The starting design was a 64-residue minibinder that laid two helices and an N-terminal loop against its target, a HAD hydrolase of family IA, variant 3, from Actinomycetes.

Target sequence: MTHLECSALLFDLDDTLVLSTPSIEAAWHGFADRHGLDFEKVRTLLPGRRGRDILAAVMPTMTDAQAANELDIIRRSEIAAAETIMPVPGAEALTRMLPKNRWAVVTAAPRMVMEARLCGAGLPTPAVTICAEDVVDGKPSPEGFLAAAGHLAVDPRHCLGFEDSTAGFQALTEAEIKTVAIAEHMTVYEGTIVCSIGDYQGVTIEVAGDRIRIEIP

Starting binder sequence: DFEDMTPEQKERYRRRVLGYLARLAPMIEEKIEAIKNGDEGAIVILANALIIYNYFANEYEAAA

Backbone model:
């Protein structure tokens, strides 16, 4: 039994609240095929990163117009797949217990994709959402998480972050936000990671004034 | 990835994945029926659902 306390919860979206890896991989596999790229090399860059940052890494000579076109194709594919998306087990129960102003989503996904994924997974929308369009620098920059804490009017050191990706862990560590890792297996807790869970089943919360107490079984 | 997991961790993951497949199956059946009834919009949704199903079926086998 692990007990944690915070004033607000900051969630990544993909593979943290919703099971989106197959949809993301399908869209980017299509991208890799269109450009004659090795999908396995593209795959390694997908977790936690914005589409524009992935494109810059794998095709740095692509024009702005070409990049915009590719991002549009990928976005449409991801929105189409969102109807069948499933939440991470226990995410619906957990998020429905939280007041709208005590949690946020911080995602590398474009806003339209984030909205489609929350809706498709049957998850509520928090008062604060930070999407790809809302930041200058994507993860591993802490910008998105710091912006979310600011909009919630909570000191980042009193937030609890939830992430599944290396880029996200680095972002939360730089933001000095304690982190619950969503992972099946984690042997070393680097940076600000304080525990690891495979999903949210059995996780309970108690909201008392400015404090949220979280119990992880 | 799976090679670093204990047999207990693998079995927990496999059980979780079976839950995903069980949830997807009726959604797939629903879209097949919608297509039979003339809902052409369901074709893309079905294709995406089958991609997701196949992904988790492969994860189940890989975690064995």
């Amino acid at each position: 039994m692990t007990h944690l306390e915070c004033s607000a919860l900051l969630f990544d979206l993909d593979d943290t609240l919703v099971l989106s890896t197959p949809s993301i991989e399908a869209a980017w596999h299509g991208f890799a095929d269109r450009h004659g790229l090795d999908f396995e090399k593209v795959r390694t860059l997908l977790p936690g990163r914005r589409g524009r940052d992935i494109l810059a890494a794998v095709m740095p000579t692509m024009t702005d117009a070409q990049a915009a076109n590719e991002l549009d194709i990928i976005r449409r594919s991801e929105i189409a797949a969102a109807e069948t998306i499933m939440p991470v087990p226990g995410a619906e129960a957990l998020t429905r217990m939280l007041p709208k102003n005590r949690w946020a989503v911080v995602t590398a996904a474009p806003r339209m994709v984030m909205e489609a994924r929350l809706c498709g997974a049957g998850l509520p929308t928090p008062a604060v959402t930070i999407c790809a369009e809302d930041v200058v620098d994507g993860k591993p920059s802490p910008e998105g998480f710091l912006a979310a804490a600011g909009h919630l009017a909570v000191d980042p050191r009193h937030c609890l972050g939830f992430e599944d990706s290396t880029a996200g862990f680095q972002a939360l560590t730089e933001a000095e936000i304690k982190t619950v890792a969503i992972a099946e297996h984690m042997t070393v807790y680097e940076g600000t990671i304080v525990c690891s869970i495979g999903d949210y089943q059995g996780v309970t919360i108690e909201v008392a004034g400015d404090r949220i107490r979280i119990e992880i079984p | 990835d799976f090679e670093d997991m204990t047999p207990e961790q693998k079995e927990r993951y496999r059980r979780r994945v079976l839950g995903y497949l069980a949830r997807l199956a009726p959604m797939i059946e629903e879209k097949i029926e919608a297509i039979k009834n003339g809902d052409e919009g369901a074709i893309v949704i079905l294709a995406n659902a089958l991609i997701i199903y196949n992904y988790f079926a492969n994860e189940y086998e890989a975690a064995a």

Every structure and outcome described here was computed, and none was measured.

On the binder's first helix, R16 formed salt bridges with the target's E184 and D199, while Y20, R23 and L24 gathered around the target's M86. Farther along, M27 met the target's T84 and K31 paired with its E83. On the second helix, I45, N48 and A49 faced the target's helical stretch from A80 to T84, and I52, Y55 and F56 surrounded its P22. The binder's loop rested M5 against the target's H185. Each candidate was compared with the parent sequence, meaning the best design at that point.

The first candidate changed M to F at position 5 and was predicted to impair binding. The ring kept the methionine's contact with the target's H185 and added E184, while the binder's I51 gained a contact with the target's A26. These additions did not explain the loss, and showed that touching more of the target need not improve a design.

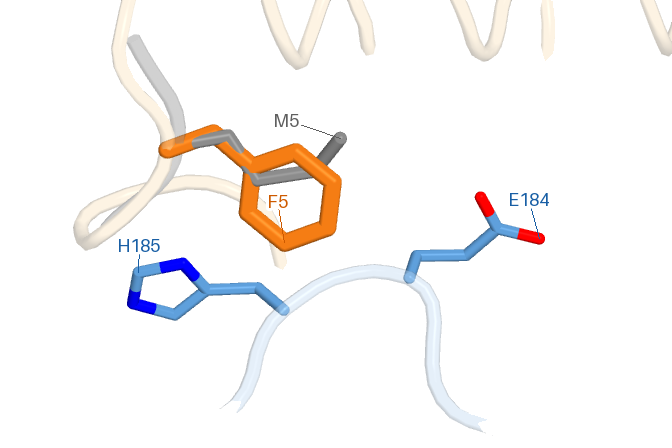
M to F at position 5 beside the target's E184 and H185, with the old side chain in gray, the new one in orange and target residues in blue. Only one of the repeated predictions is pictured each time, with dashes for its possible hydrogen bonds; the text follows the consensus of the predictions, so the two can differ.

Combining D to P at position 4 with Y to R at position 55 was predicted to be severely damaging. In the parent sequence, D4 had only grazed the target's H185, whereas Y55 had lain against its T21 and P22. The candidate could not be placed reliably on the target. Proline may have constrained the loop, or a charged arginine may have been a poor substitute for an aromatic face, but the effects could not be separated.

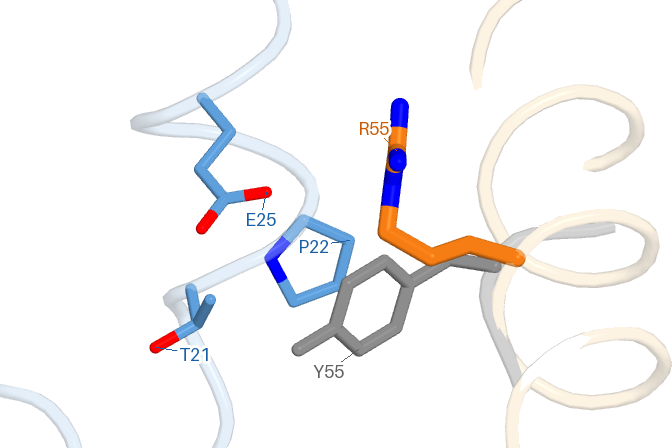
Y to R at position 55, overlaid on the parent's pose, with the target's T21, P22 and E25.

A large predicted loss followed R to Y at position 16 together with Y to L at position 55. No dependable binding arrangement emerged. Tyrosine lacks the charge with which R16 had engaged the target's E184 and D199, and leucine lacks the flat ring that had covered its T21 and P22. Either swap, or both, could have been responsible.

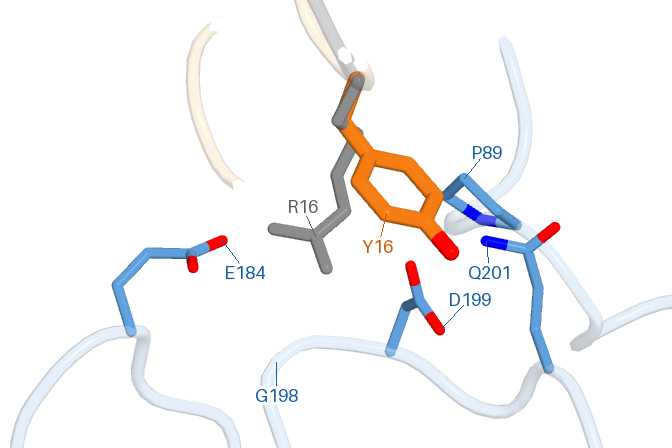
R to Y at position 16, overlaid on the parent's pose, with the target's P89, E184, G198, D199 and Q201.

The swap of N to Y at position 48 was predicted to be neutral. Asparagine had hydrogen-bonded to the backbone of the target's A80 and touched A81. Tyrosine lay against both alanines and bonded to the target's S77 instead. One polar contact apparently compensated for the other, and the parent sequence kept N48.

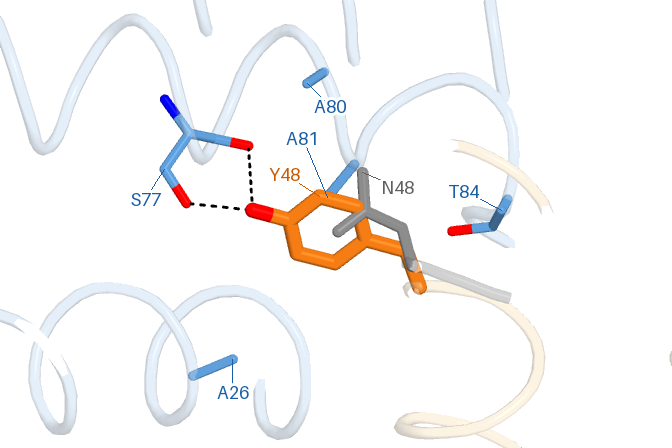
N to Y at position 48 with the target's A26, S77, A80, A81 and T84.

Changing D to L at position 4 was predicted to be tolerated, without a gain. Leucine settled against the target's H185, which aspartate had scarcely reached, but the binder's F56 lost its contact with the target's P22. The two changes may have offset each other, and this candidate was not adopted.

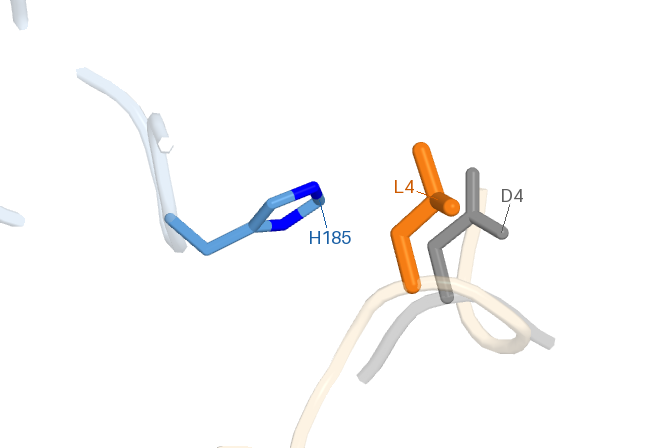
D to L at position 4 beside the target's H185.

A to H at position 49 was predicted to destabilize the complex greatly. The alanine's methyl group had sat directly against the target's T84, and with histidine there the binder had no convincing placement. The likely reading was that the helices approached too closely at this point to admit a ring.

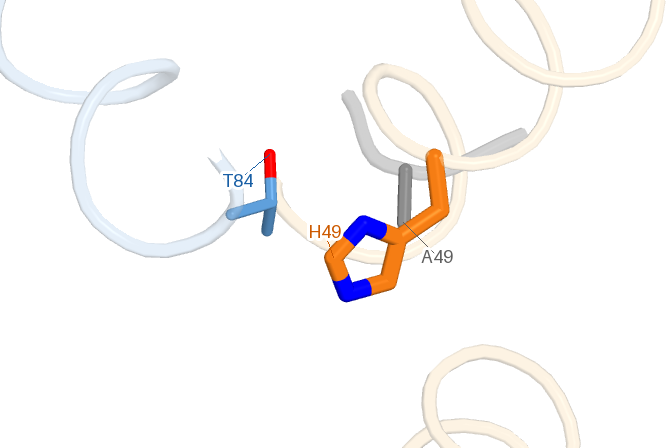
A to H at position 49 beside the target's T84.

The next candidate carried Y to F at position 20 and I to V at position 52, and was predicted to be deleterious. Phenylalanine preserved the tyrosine's contacts with the target's L19, M86 and P89, while valine kept the target's P22 but no longer reached T84. Elsewhere, the binder's R23 lost the target's P87, F56 shifted from P22 to L19, and I51 picked up A26. Neither the missing hydroxyl nor the shorter side chain could be singled out as the cause.

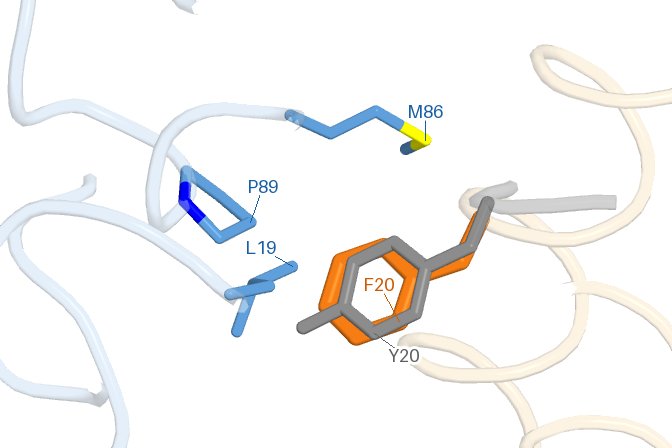
Y to F at position 20 with the target's L19, M86 and P89.

Together, N to M at position 48 and I to W at position 52 were predicted to impair binding severely. The model gave no trustworthy complex. Methionine could not supply the side-chain hydrogen bond that N48 had made to the target's A80, and tryptophan may have been too bulky for the space between the target's P22 and T84. Crowding was plausible, although neither swap was examined alone.

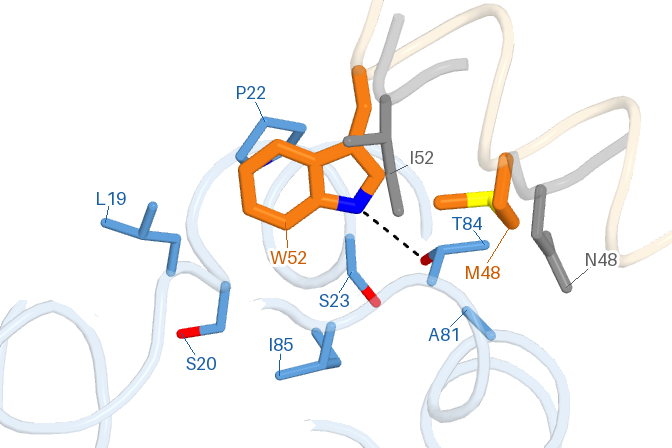
I to W at position 52 and N to M at position 48, with target residues including L19, P22, A81 and T84.

F to L at position 56 brought a large predicted loss. Phenylalanine had spanned the target's P22 and M86, and the leucine variant found no well-defined position on the target. Since both side chains are nonpolar, the result suggested that this patch needed the reach or flat surface of an aromatic ring.

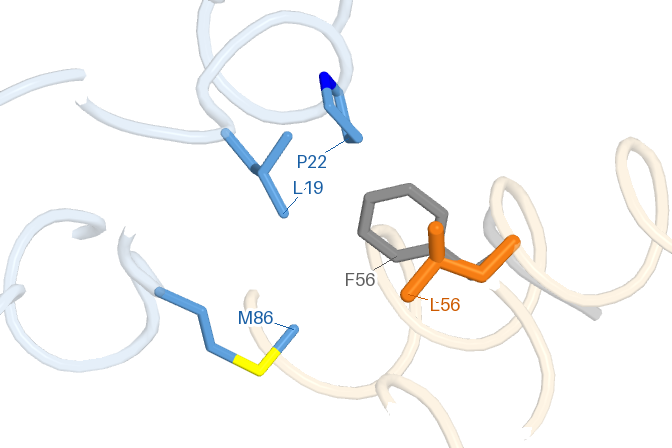
F to L at position 56 with the target's L19, P22 and M86.

The candidate with A to T at position 49 was predicted to destabilize the complex. Threonine stayed against the target's T84 and even added a hydrogen bond to it. However, the binder's I52 lost T84, and its F56 moved from the target's P22 to L19. As with histidine, extra bulk here probably disturbed the seating of the helix, at a cost the new bond did not repay.

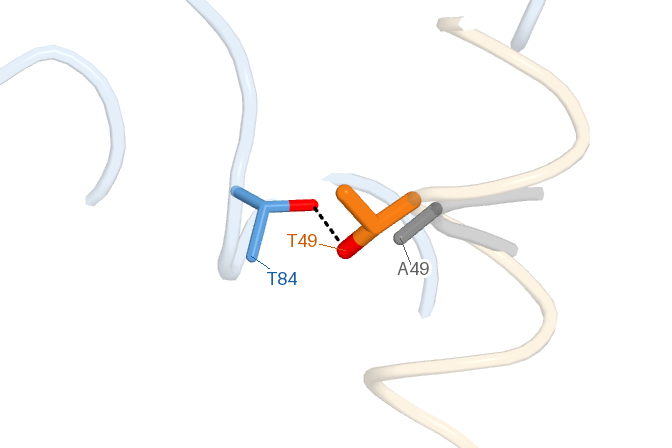
A to T at position 49 beside the target's T84.

On its own, R to H at position 16 was predicted to be strongly deleterious. Arginine had bridged the target's E184 and D199 while resting on G198, and without it the binder's placement became uncertain. Histidine is shorter and mostly uncharged at neutral pH, so this acidic site appeared to require a long, positive side chain.

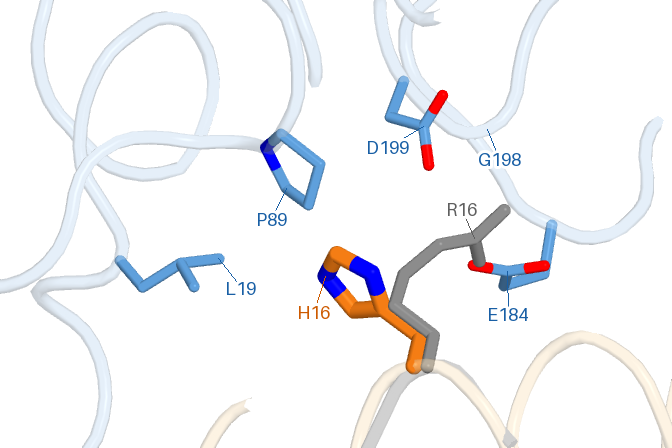
R to H at position 16, overlaid on the parent's pose, with the target's L19, P89, E184, G198 and D199.

Pairing D to L at position 4 with F to W at position 56 was predicted to be advantageous. L4 lay against the target's H185 and also made a backbone hydrogen bond to it. W56 covered the target's L19 and P22, where phenylalanine had touched P22 and M86. Because the leucine swap alone had been neutral, the broader aromatic ring probably supplied the benefit, although cooperation between the swaps remained possible. Both entered the parent sequence.

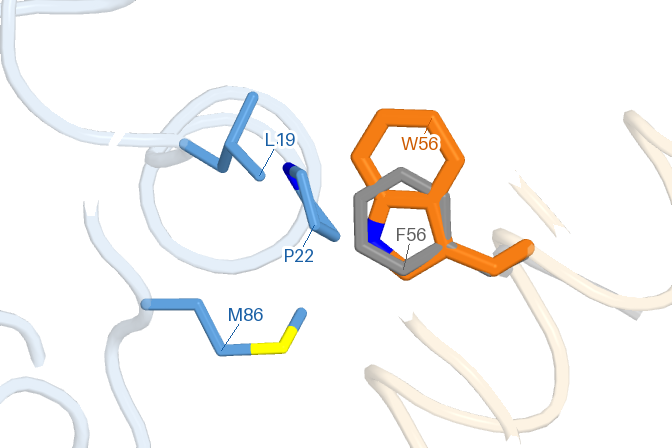
F to W at position 56 with the target's L19, P22 and M86.

Against this new parent sequence, R to T at position 16 with Y to V at position 55 was predicted to be highly damaging. No credible binding geometry was found. Short, branched side chains had replaced both the charge facing the target's E184 and D199 and the ring over its T21 and P22. The result fitted the earlier sensitivity of position 16 but left the share of position 55 unresolved.

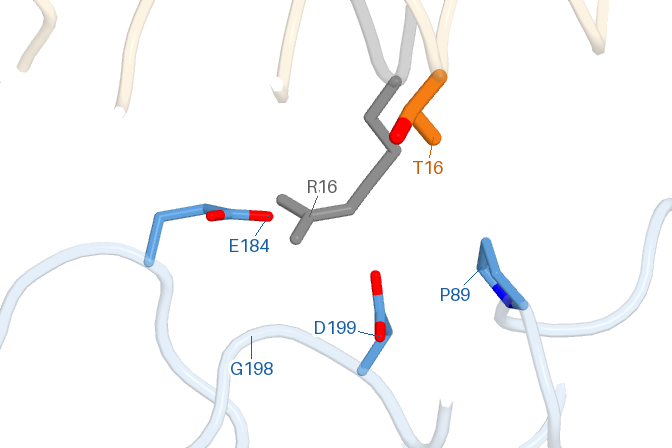
R to T at position 16 with the target's P89, E184, G198 and D199.

Neither a gain nor a loss was predicted for G to P at position 41. Neither residue made a persistent contact with the target. Proline often disrupts helices, but may have been accommodated because this position lay near the start of the second helix. Glycine was retained.

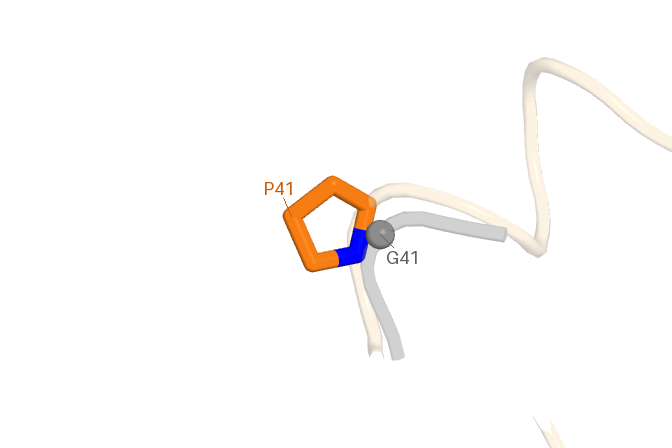
G to P at position 41, with no target residue near enough to be drawn.

Y to K at position 13 produced a predicted loss. Like tyrosine, lysine leaned on the target's E184, but it formed no salt bridge despite its complementary charge. The binder's Q9 also gained a contact with the target's H185. The contacts offered no clear explanation, though the rigid ring may have provided a better packing surface than the flexible chain.

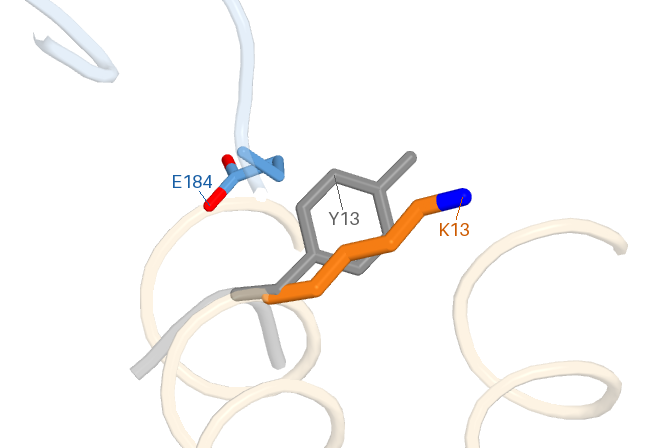
Y to K at position 13 beside the target's E184.

The swap of L to M at position 4 was predicted to be neutral. Methionine remained against the target's H185, although the backbone hydrogen bond disappeared. That bond therefore seemed to contribute little, and leucine stayed in the parent sequence.

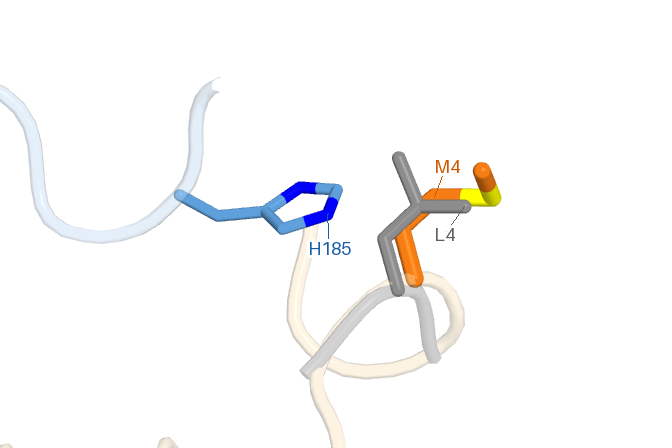
L to M at position 4 beside the target's H185.

I to A at position 52 was predicted to improve binding. In this parent sequence, isoleucine touched only the target's P22, and alanine preserved that contact. The binder's I51 gained the target's A26, while its R23 lost P87. Removing bulk may have let the helix settle more comfortably beside W56. The same neighboring changes had accompanied valine in a predicted loss, however, so they could not alone explain the gain, and that earlier candidate had also differed in carrying F20, D4 and F56. The alanine was kept.

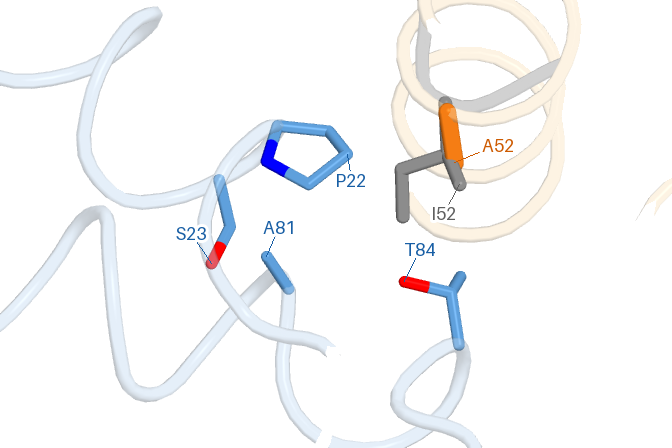
I to A at position 52 with the target's P22, S23, A81 and T84.

The best design overall thus combined D to L at position 4, I to A at position 52 and F to W at position 56. It had a confidently modelled interface and represented a large predicted gain over the start.

Final binder sequence: DFELMTPEQKERYRRRVLGYLARLAPMIEEKIEAIKNGDEGAIVILANALIAYNYWANEYEAAA

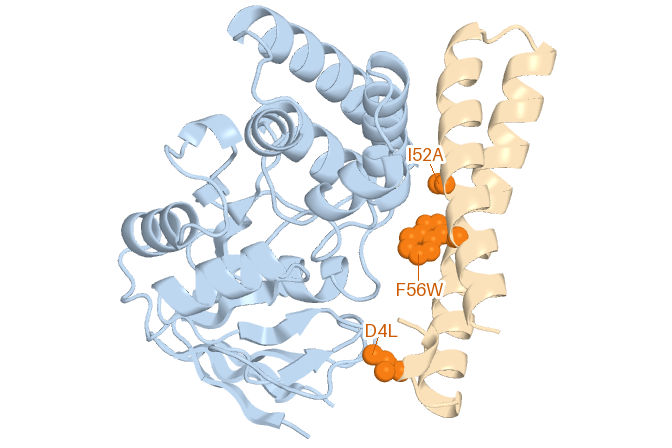
The whole final complex, with the target in pale blue, the binder in pale orange and the side chains that differ from the start as orange spheres.

Taken together, the predictions favored a binder with arginine at position 16 to meet the target's E184 and D199, and a large aromatic residue at position 56, preferably tryptophan, over its L19 and P22. They preferred tyrosine to lysine at position 13, and alanine at position 49 and, alongside W56, at position 52. Y20, on the target's L19, M86 and P89, and Y55, on its T21 and P22, seemed worth preserving, although each was changed only together with another residue. The binder's R23, L24 and M27 covered the target's M86 and T84 but went untested. There was more freedom at position 4, which accepted leucine or methionine, and at positions 41 and 48. The changes to avoid, by these predictions, were removing the charge at position 16, giving up the ring at position 56, enlarging position 49 or possibly 52, and placing phenylalanine at position 5.